# Editing an antibody Fv against a DUF3592 domain-containing protein

The surface covered by this antibody was made mostly of loops, with a small contribution from strands, and it mixed aromatic and aliphatic side chains with charged groups and exposed backbone. It belonged to a DUF3592 domain-containing protein from Gammaproteobacteria, of which the sequence here may be a single domain.

Target sequence: MLAIIFSSDAFAGYNANFDGKVKRVITYTYSTQILIEVENQPTSHPECTVFGLMVIDPDTPDNIRQLVLTRLMTAYATGEVVTIGYDNKGSCVNGRMKVFRVG

Starting Fv: VH: QVQLVQSGAEVKKPGASVKVSCRASGYNFFKYFISWVRQAPGQGLEWMGWIDPPTGETDYSQKLQGRVTMTTDTSTNTVYMELRTLQSDDTAVYYCARLVVEDPKSSGGLSMDVWGQGTTVTVSS VL: DVVMTQSPLSLPVTLGQPASISCRSSQSLVNRNGNNHVNWFQQGPGQSPRRLIYKGSNRDSGVPDRFSGSGSGTDFTLKISRVEAEDVGVYYCMQHKTRYGTFGGGTKVEIK

Predicted complex (target, then binder):
């Protein structure tokens, strides 16, 4: 058990996955949030209440948020099926389920 | 000052539709959802659904799914609620309200902090 | 849908005396952080609803401190420590912790 095996999976805050194609990627000029729509995204959640779009947390560090956006744009442009990681017990931002993993 | 101003009273026949407007001012229209709530004469409040103005995303109560459509005009900061196939039991005061998440980092719980003045819709033959 | 049950339906009260309104939900409204996601609204005669309390116990801006919300899980209470004439109206509890928001049936407060 190396320090790498203590990786972000136990500390990433996500515990569930689904697969789908990215249908929308939305950015704003007045907020650092990124909203996405993905096939097969959950429509129920014990804590979150808004199920149309999922969110990349606006407080994600800028360099990481840019990497995630790039990954999403590539998946969107190619029609690739990606795996989305999320927390099926919590982790809402403005009522939406937070995305922890793309790809 | 946050304000929601609604269109005037409507009288309709059964089977018609009605479209009520709600114009927002005093805040960033793109940062908050708008919810609709109605109240039949002498009755309580009934949640109808909400719309997210920048994305057009909506969610409707199961009772009204299929009869209600909410839309926006972002050039005028206005939300519309259309209710089709009206019946006499749709007679009510219709309110719009600004929908907020009061604990945005820890939960998805929603609330309504600012309400419009209400629009009376009367459905009679 | 989450059912919100209010009692009493009618609450005649003497000016200056306390009033208490009960609301029970058909499922827990507490989140993982312990916050109770119940809202309270006041509707004066002929007026739009006004938010009084959010997240169980937080008074909205401009709401007098004679109003307080309490409770946990499925049982919630709105209290008015000293009823004033302007407090006449109907009070509603409401949840929107789940996808579909639901209101209680209302409690009419009137001066006897």

Binder residues are labelled HC (heavy chain) or LC (light chain), and residues with neither label belong to the target. Numbering runs sequentially along each chain. All structures and outcomes came from computed predictions of the complex, and none was measured. Each mutant was made from, and compared with, the best design so far, called the parent.

1. HC F33V, in CDR-H1, was predicted to destabilize the complex severely. The phenylalanine had rested against target V50, and with valine the model could not place the antibody reliably. Valine is also hydrophobic but much shorter, so the reach of the ring probably mattered.

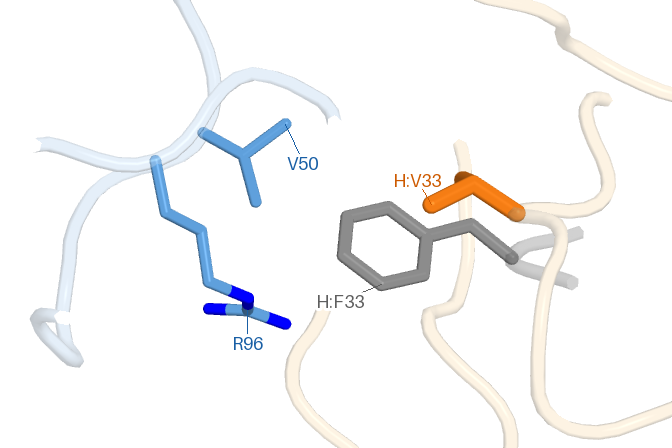
HC F33V is shown near target V50 and R96, with the old side chain gray, the new one orange and the target's residues blue. Only one of the repeated predictions is pictured each time, with dashes for its possible hydrogen bonds; the text goes by what most predictions agree on, which may be fewer bonds.

2. HC T55S, in CDR-H2, had a positive predicted effect. Threonine had touched target I26 and L53 while its backbone hydrogen-bonded to R24. Serine, which lacks the methyl group, kept the bond and gave up the packing, so the contacts did not explain the gain. This mutant became the parent.

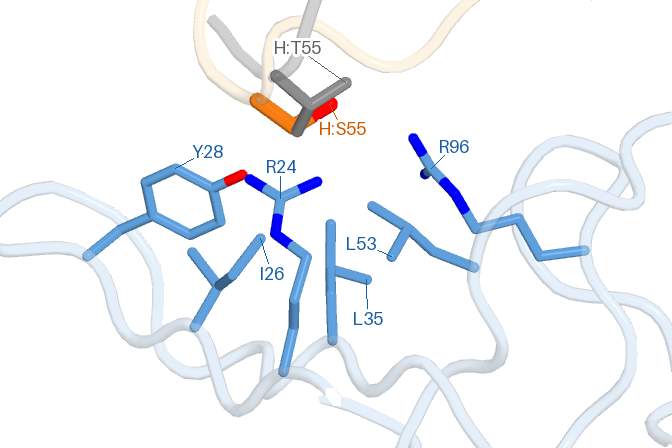
HC T55S is shown among target R24, I26, Y28, L35, L53 and R96.

3. HC F30Y in CDR-H1, with HC G108K and HC L110S in CDR-H3, made binding far less likely, by the model. In the parent, HC F30 lay against target Y30, HC L110 against T49, and the HC G108 backbone hydrogen-bonded to E47 and T49. The mutant had no dependable placement. Lysine may have crowded the loop, or serine left T49 uncovered, but the effects could not be separated.

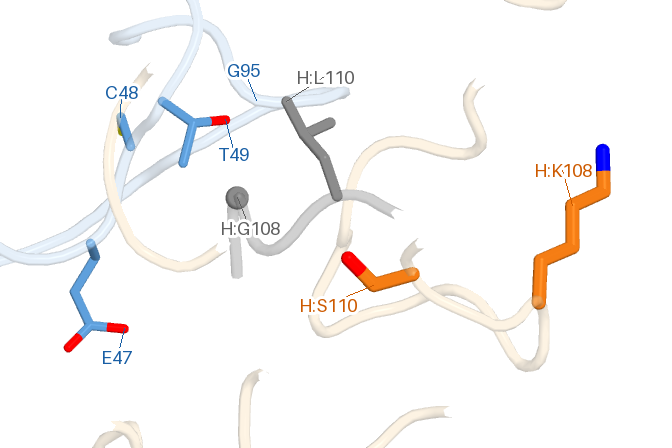
HC G108K and HC L110S are laid onto the parent's pose beside target E47, C48, T49 and G95.

4. For HC P54L in CDR-H2 and HC P104V in CDR-H3, the predicted effect was strongly negative. HC L54 retained the proline's contact with target Y28 and added Y30, while HC V104 preserved the main-chain hydrogen bond to N94. These contacts did not account for the loss. Proline restricts backbone motion, so either edit may have loosened its loop.

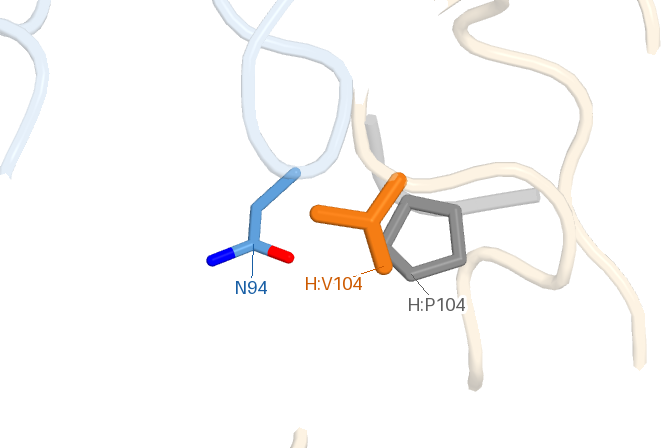
HC P104V is shown next to target N94.

5. LC R99K, in CDR-L3, was predicted to destabilize the complex greatly. Both side chains lay against target F51, and both carry a positive charge. One possible reason for the difference is that arginine's flat guanidinium group suits an aromatic neighbour better than lysine's amine does.

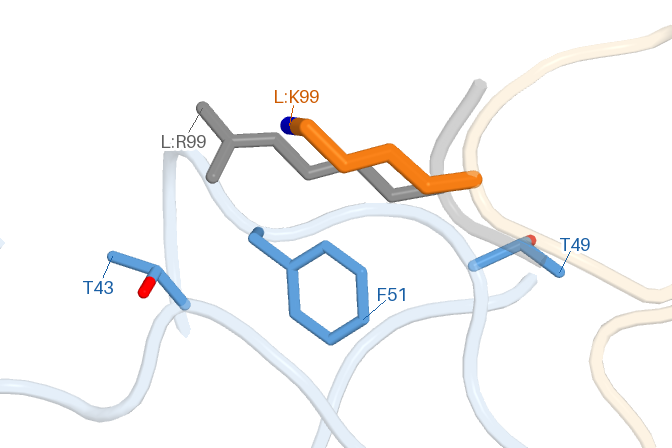
LC R99K is shown with target T43, T49 and F51.

6. With HC F30M and LC R99S, the antibody was much less likely to bind, by the model. The original residues had met target Y30 and F51, respectively, and no trustworthy arrangement emerged without them. Serine may have been too short to reach F51, though losing the HC F30 ring could also have contributed.

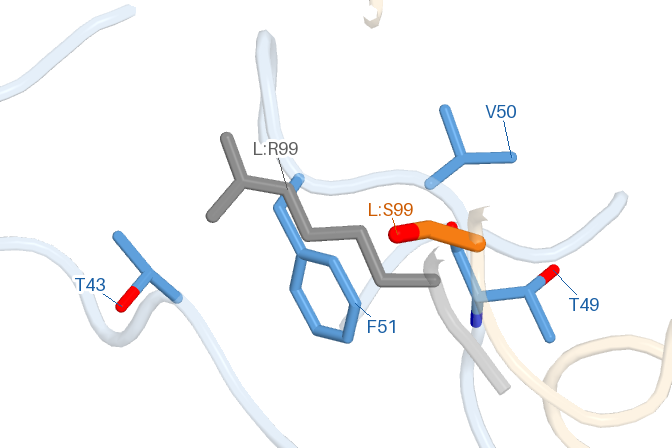
LC R99S is laid onto the parent's pose near target T43, T49, V50 and F51.

7. HC G108T on its own had a large negative predicted effect. Threonine touched target E47 but lost the glycine's backbone hydrogen bonds to E47 and T49. The bond between HC P104 and target N94 also disappeared, as did a salt bridge between HC K105 and target D59. This spread suggested that glycine allowed a CDR-H3 shape that a branched side chain disturbed.

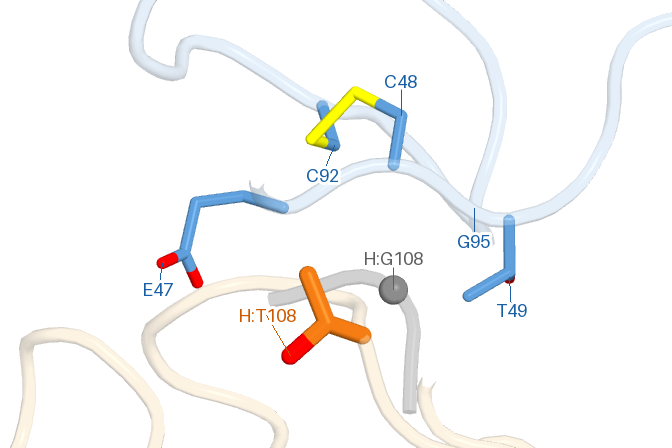
HC G108T is shown among target E47, C48, T49, C92 and G95.

8. Pairing HC F33W with HC S55D was predicted to be highly destabilizing. In the parent, HC F33 contacted target V50 and R96, and the HC S55 backbone bonded to R24. The mutant's position on the target was uncertain. Tryptophan may have been too bulky, or aspartate unwelcome beside the acidic HC D52 and HC E57.

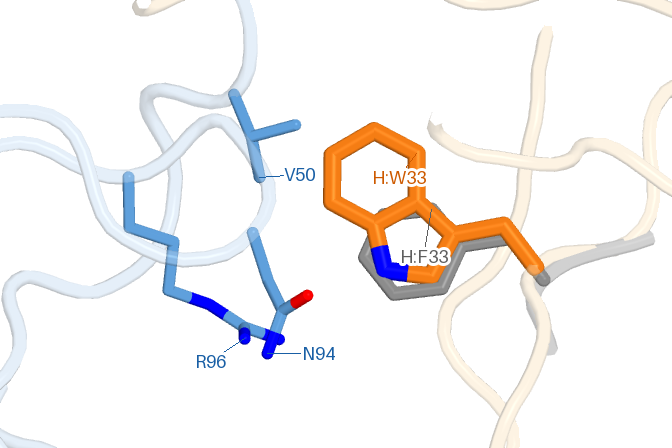
HC F33W is laid onto the parent's pose beside target V50, N94 and R96.

9. HC N28S in CDR-H1, HC P54E in CDR-H2 and LC T98V in CDR-L3 were together predicted to stabilize the complex. Where proline had met only target Y28, glutamate lay along Y28 and Y30 and hydrogen-bonded to Y30 and Q33. HC position 28 still made no lasting contact, and LC position 98 still only grazed T49. Elsewhere, LC R32 gained contact with G90 and HC S55 lost its bond to R24. The glutamate was the likeliest contributor, although it was not tested alone. All three edits were carried forward.

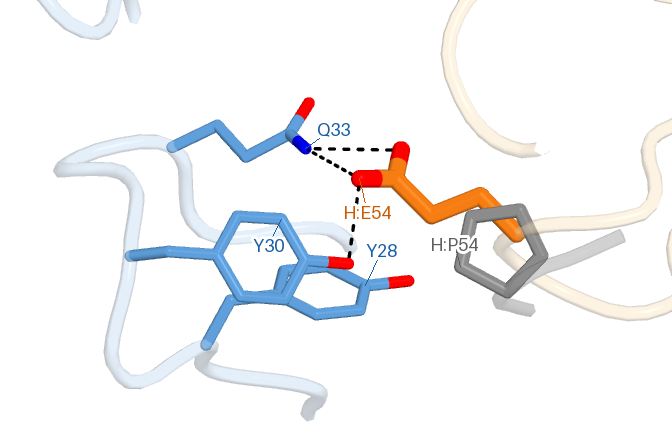
HC P54E is shown with target Y28, Y30 and Q33.

10. HC S55A with HC L110I left the antibody far less likely to bind, by the model. HC S55 had only brushed target R24, Y28, L35, L53 and R96, while HC L110 had rested on T49. No reliable complex was found for the mutant. Either the missing hydroxyl or isoleucine's branching close to the backbone could have been responsible.

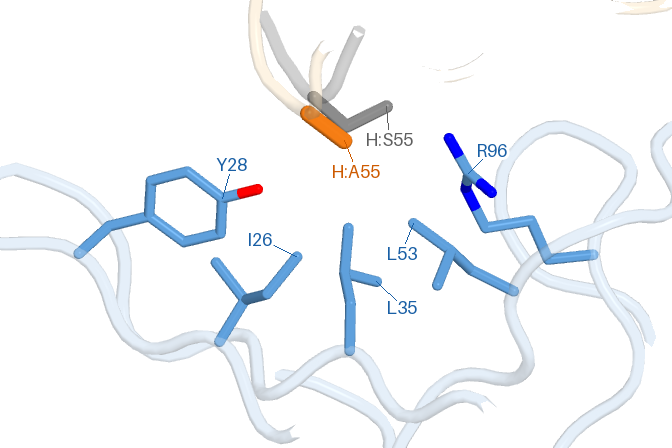
HC S55A is shown among target I26, Y28, L35, L53 and R96.

11. LC V30Q and LC N31S, both in CDR-L1, made the antibody more likely to bind, by the model. Before and after, LC position 30 had no persistent target contact and LC position 31 only skimmed E47. Elsewhere, backbone hydrogen bonds appeared from HC S55 to R24, HC S106 to C92 and HC G109 to T49. Meanwhile HC G108 lost its bond to T49, HC K105 its salt bridge to target D59, and LC R32 its contact with G90. The edits may have acted indirectly, by letting CDR-H3 settle differently. Both passed into the new parent.

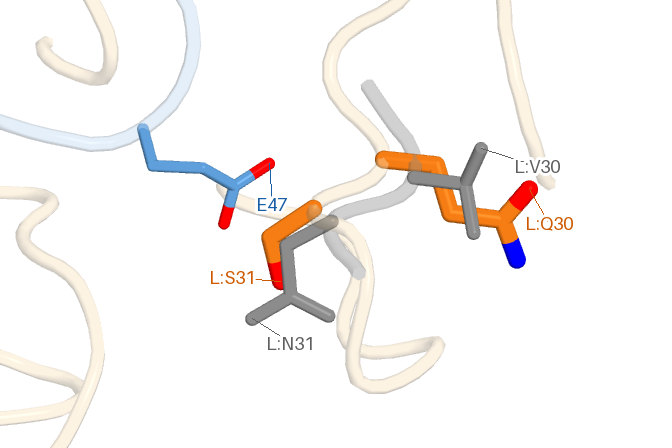
LC N31S and LC V30Q are shown with target E47.

12. The predicted effect of HC S106F in CDR-H3, with LC H96L and LC R99L in CDR-L3, was sharply negative. The parent had a main-chain bond from HC S106 to target C92, a glancing contact from LC H96 to T49, and LC R99 against F51. The model could not settle on a placement for the mutant. This fitted the earlier sensitivity of LC R99, without singling it out.

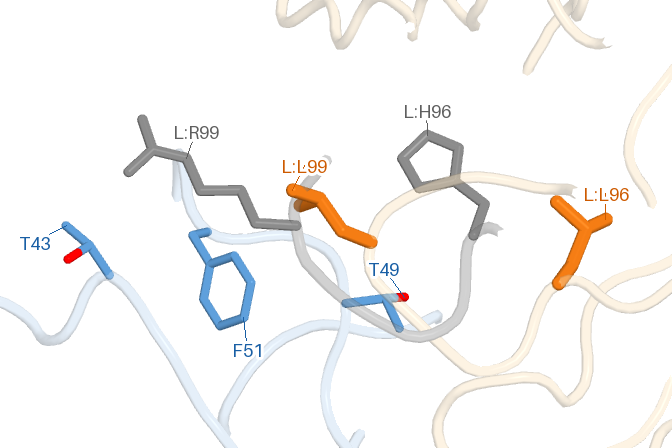
LC R99L and LC H96L are shown near target T43, T49 and F51.

13. The reversions HC E54P and LC S31N, combined with LC K97R in CDR-L3, were predicted to destabilize the complex greatly. Arginine kept the lysine's bond to the target P46 backbone, lost the one to T49, and added packing, a hydrogen bond and a salt bridge with E47. Proline gave up Y30 and Q33, and LC N31 stayed at the fringe of E47. Contacts returned between HC F30 and target Y30 and between HC K105 and target D59, but CDR-H3 lost backbone bonds to C92, E47 and T49. The added salt bridges apparently could not offset the lost hydrogen bonds.

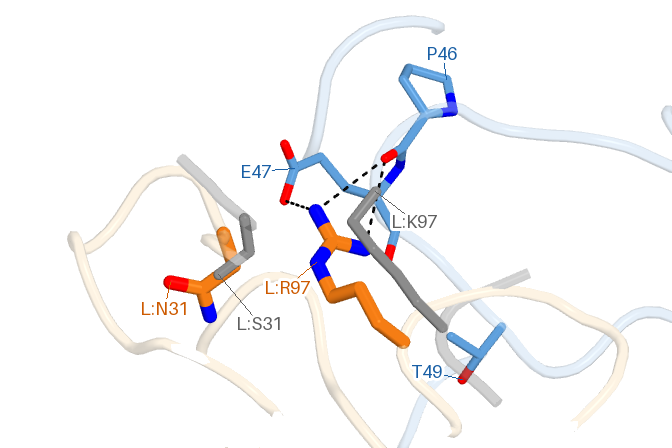
LC K97R and LC S31N are shown beside target P46, E47 and T49.

14. A mutant carrying HC D52S in CDR-H2, HC L110I and LC S31I was much less likely to bind, by the model. HC D52 had formed a salt bridge with target R96, HC L110 had covered T49, and LC S31 had scarcely reached E47. No convincing bound structure emerged. Removing the charge was a plausible cause, but HC L110I had also been present in mutant 10 and remained suspect.

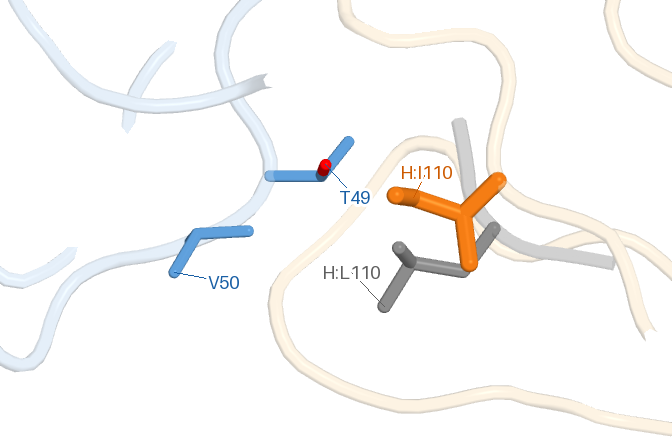
HC L110I is shown next to target T49 and V50.

15. HC S106L and HC G109R in CDR-H3, with LC S31Y, had a strongly negative predicted effect. In the parent, the HC S106 and HC G109 backbones bonded to target C92 and T49, respectively, and LC S31 lightly touched E47. The mutant could not be positioned with confidence. Each edit replaced a small residue with a large one, so crowding was a reasonable inference.

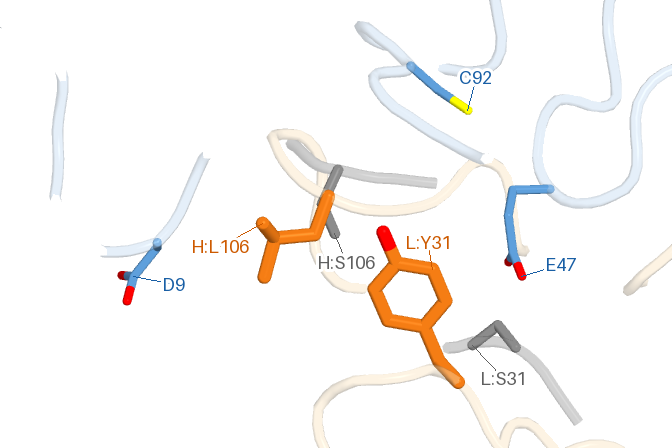
HC S106L and LC S31Y are shown with target D9, E47 and C92.

The best design was mutant 11, which carried HC N28S, HC P54E, HC T55S, LC V30Q, LC N31S and LC T98V. By the model, it was far more likely to bind than the starting Fv, and its interface was predicted with confidence.

Final Fv: VH: QVQLVQSGAEVKKPGASVKVSCRASGYSFFKYFISWVRQAPGQGLEWMGWIDPESGETDYSQKLQGRVTMTTDTSTNTVYMELRTLQSDDTAVYYCARLVVEDPKSSGGLSMDVWGQGTTVTVSS VL: DVVMTQSPLSLPVTLGQPASISCRSSQSLQSRNGNNHVNWFQQGPGQSPRRLIYKGSNRDSGVPDRFSGSGSGTDFTLKISRVEAEDVGVYYCMQHKVRYGTFGGGTKVEIK

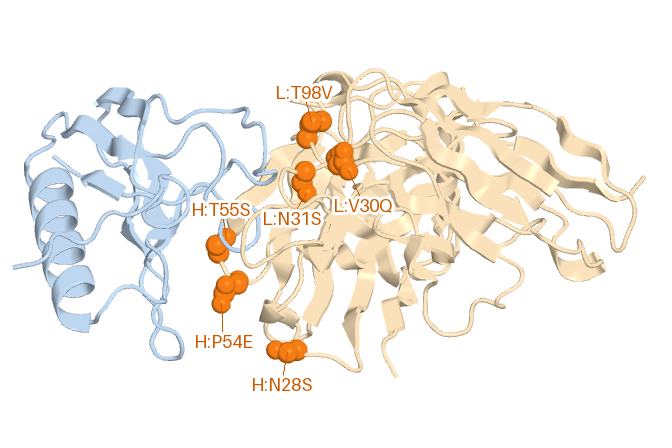
The whole final complex is shown with the target pale blue, the binder pale orange and the side chains that differ from the start as orange spheres.

Against this target, the predictions favored aromatic rings at HC F33 and HC W50 to cover target V50, and acidic side chains at HC D52 and HC E57 to pair with R96. Nearby, the best design used glutamate at HC position 54 to reach Y28, Y30 and Q33, and serine was preferred to threonine at HC position 55.

In CDR-H3, the favored arrangement had HC V101 and HC P104 against N94, HC L110 against T49, and small serines and glycines from HC S106 to HC G109, whose backbone bonded to C92, G95, E47 and T49. The light chain supplied long basic side chains, with LC R32 at E47 and K89, LC K97 at P46 and T49, and LC R99 at F51.

The clearest edits to avoid, each tested alone, were HC F33V, HC G108T and LC R99K. Combinations that put bulk into the small CDR-H3 residues or replaced HC L110 were also disfavored. Overall, the predictions favored preserving the backbone fit of CDR-H3 over simply adding side-chain contacts.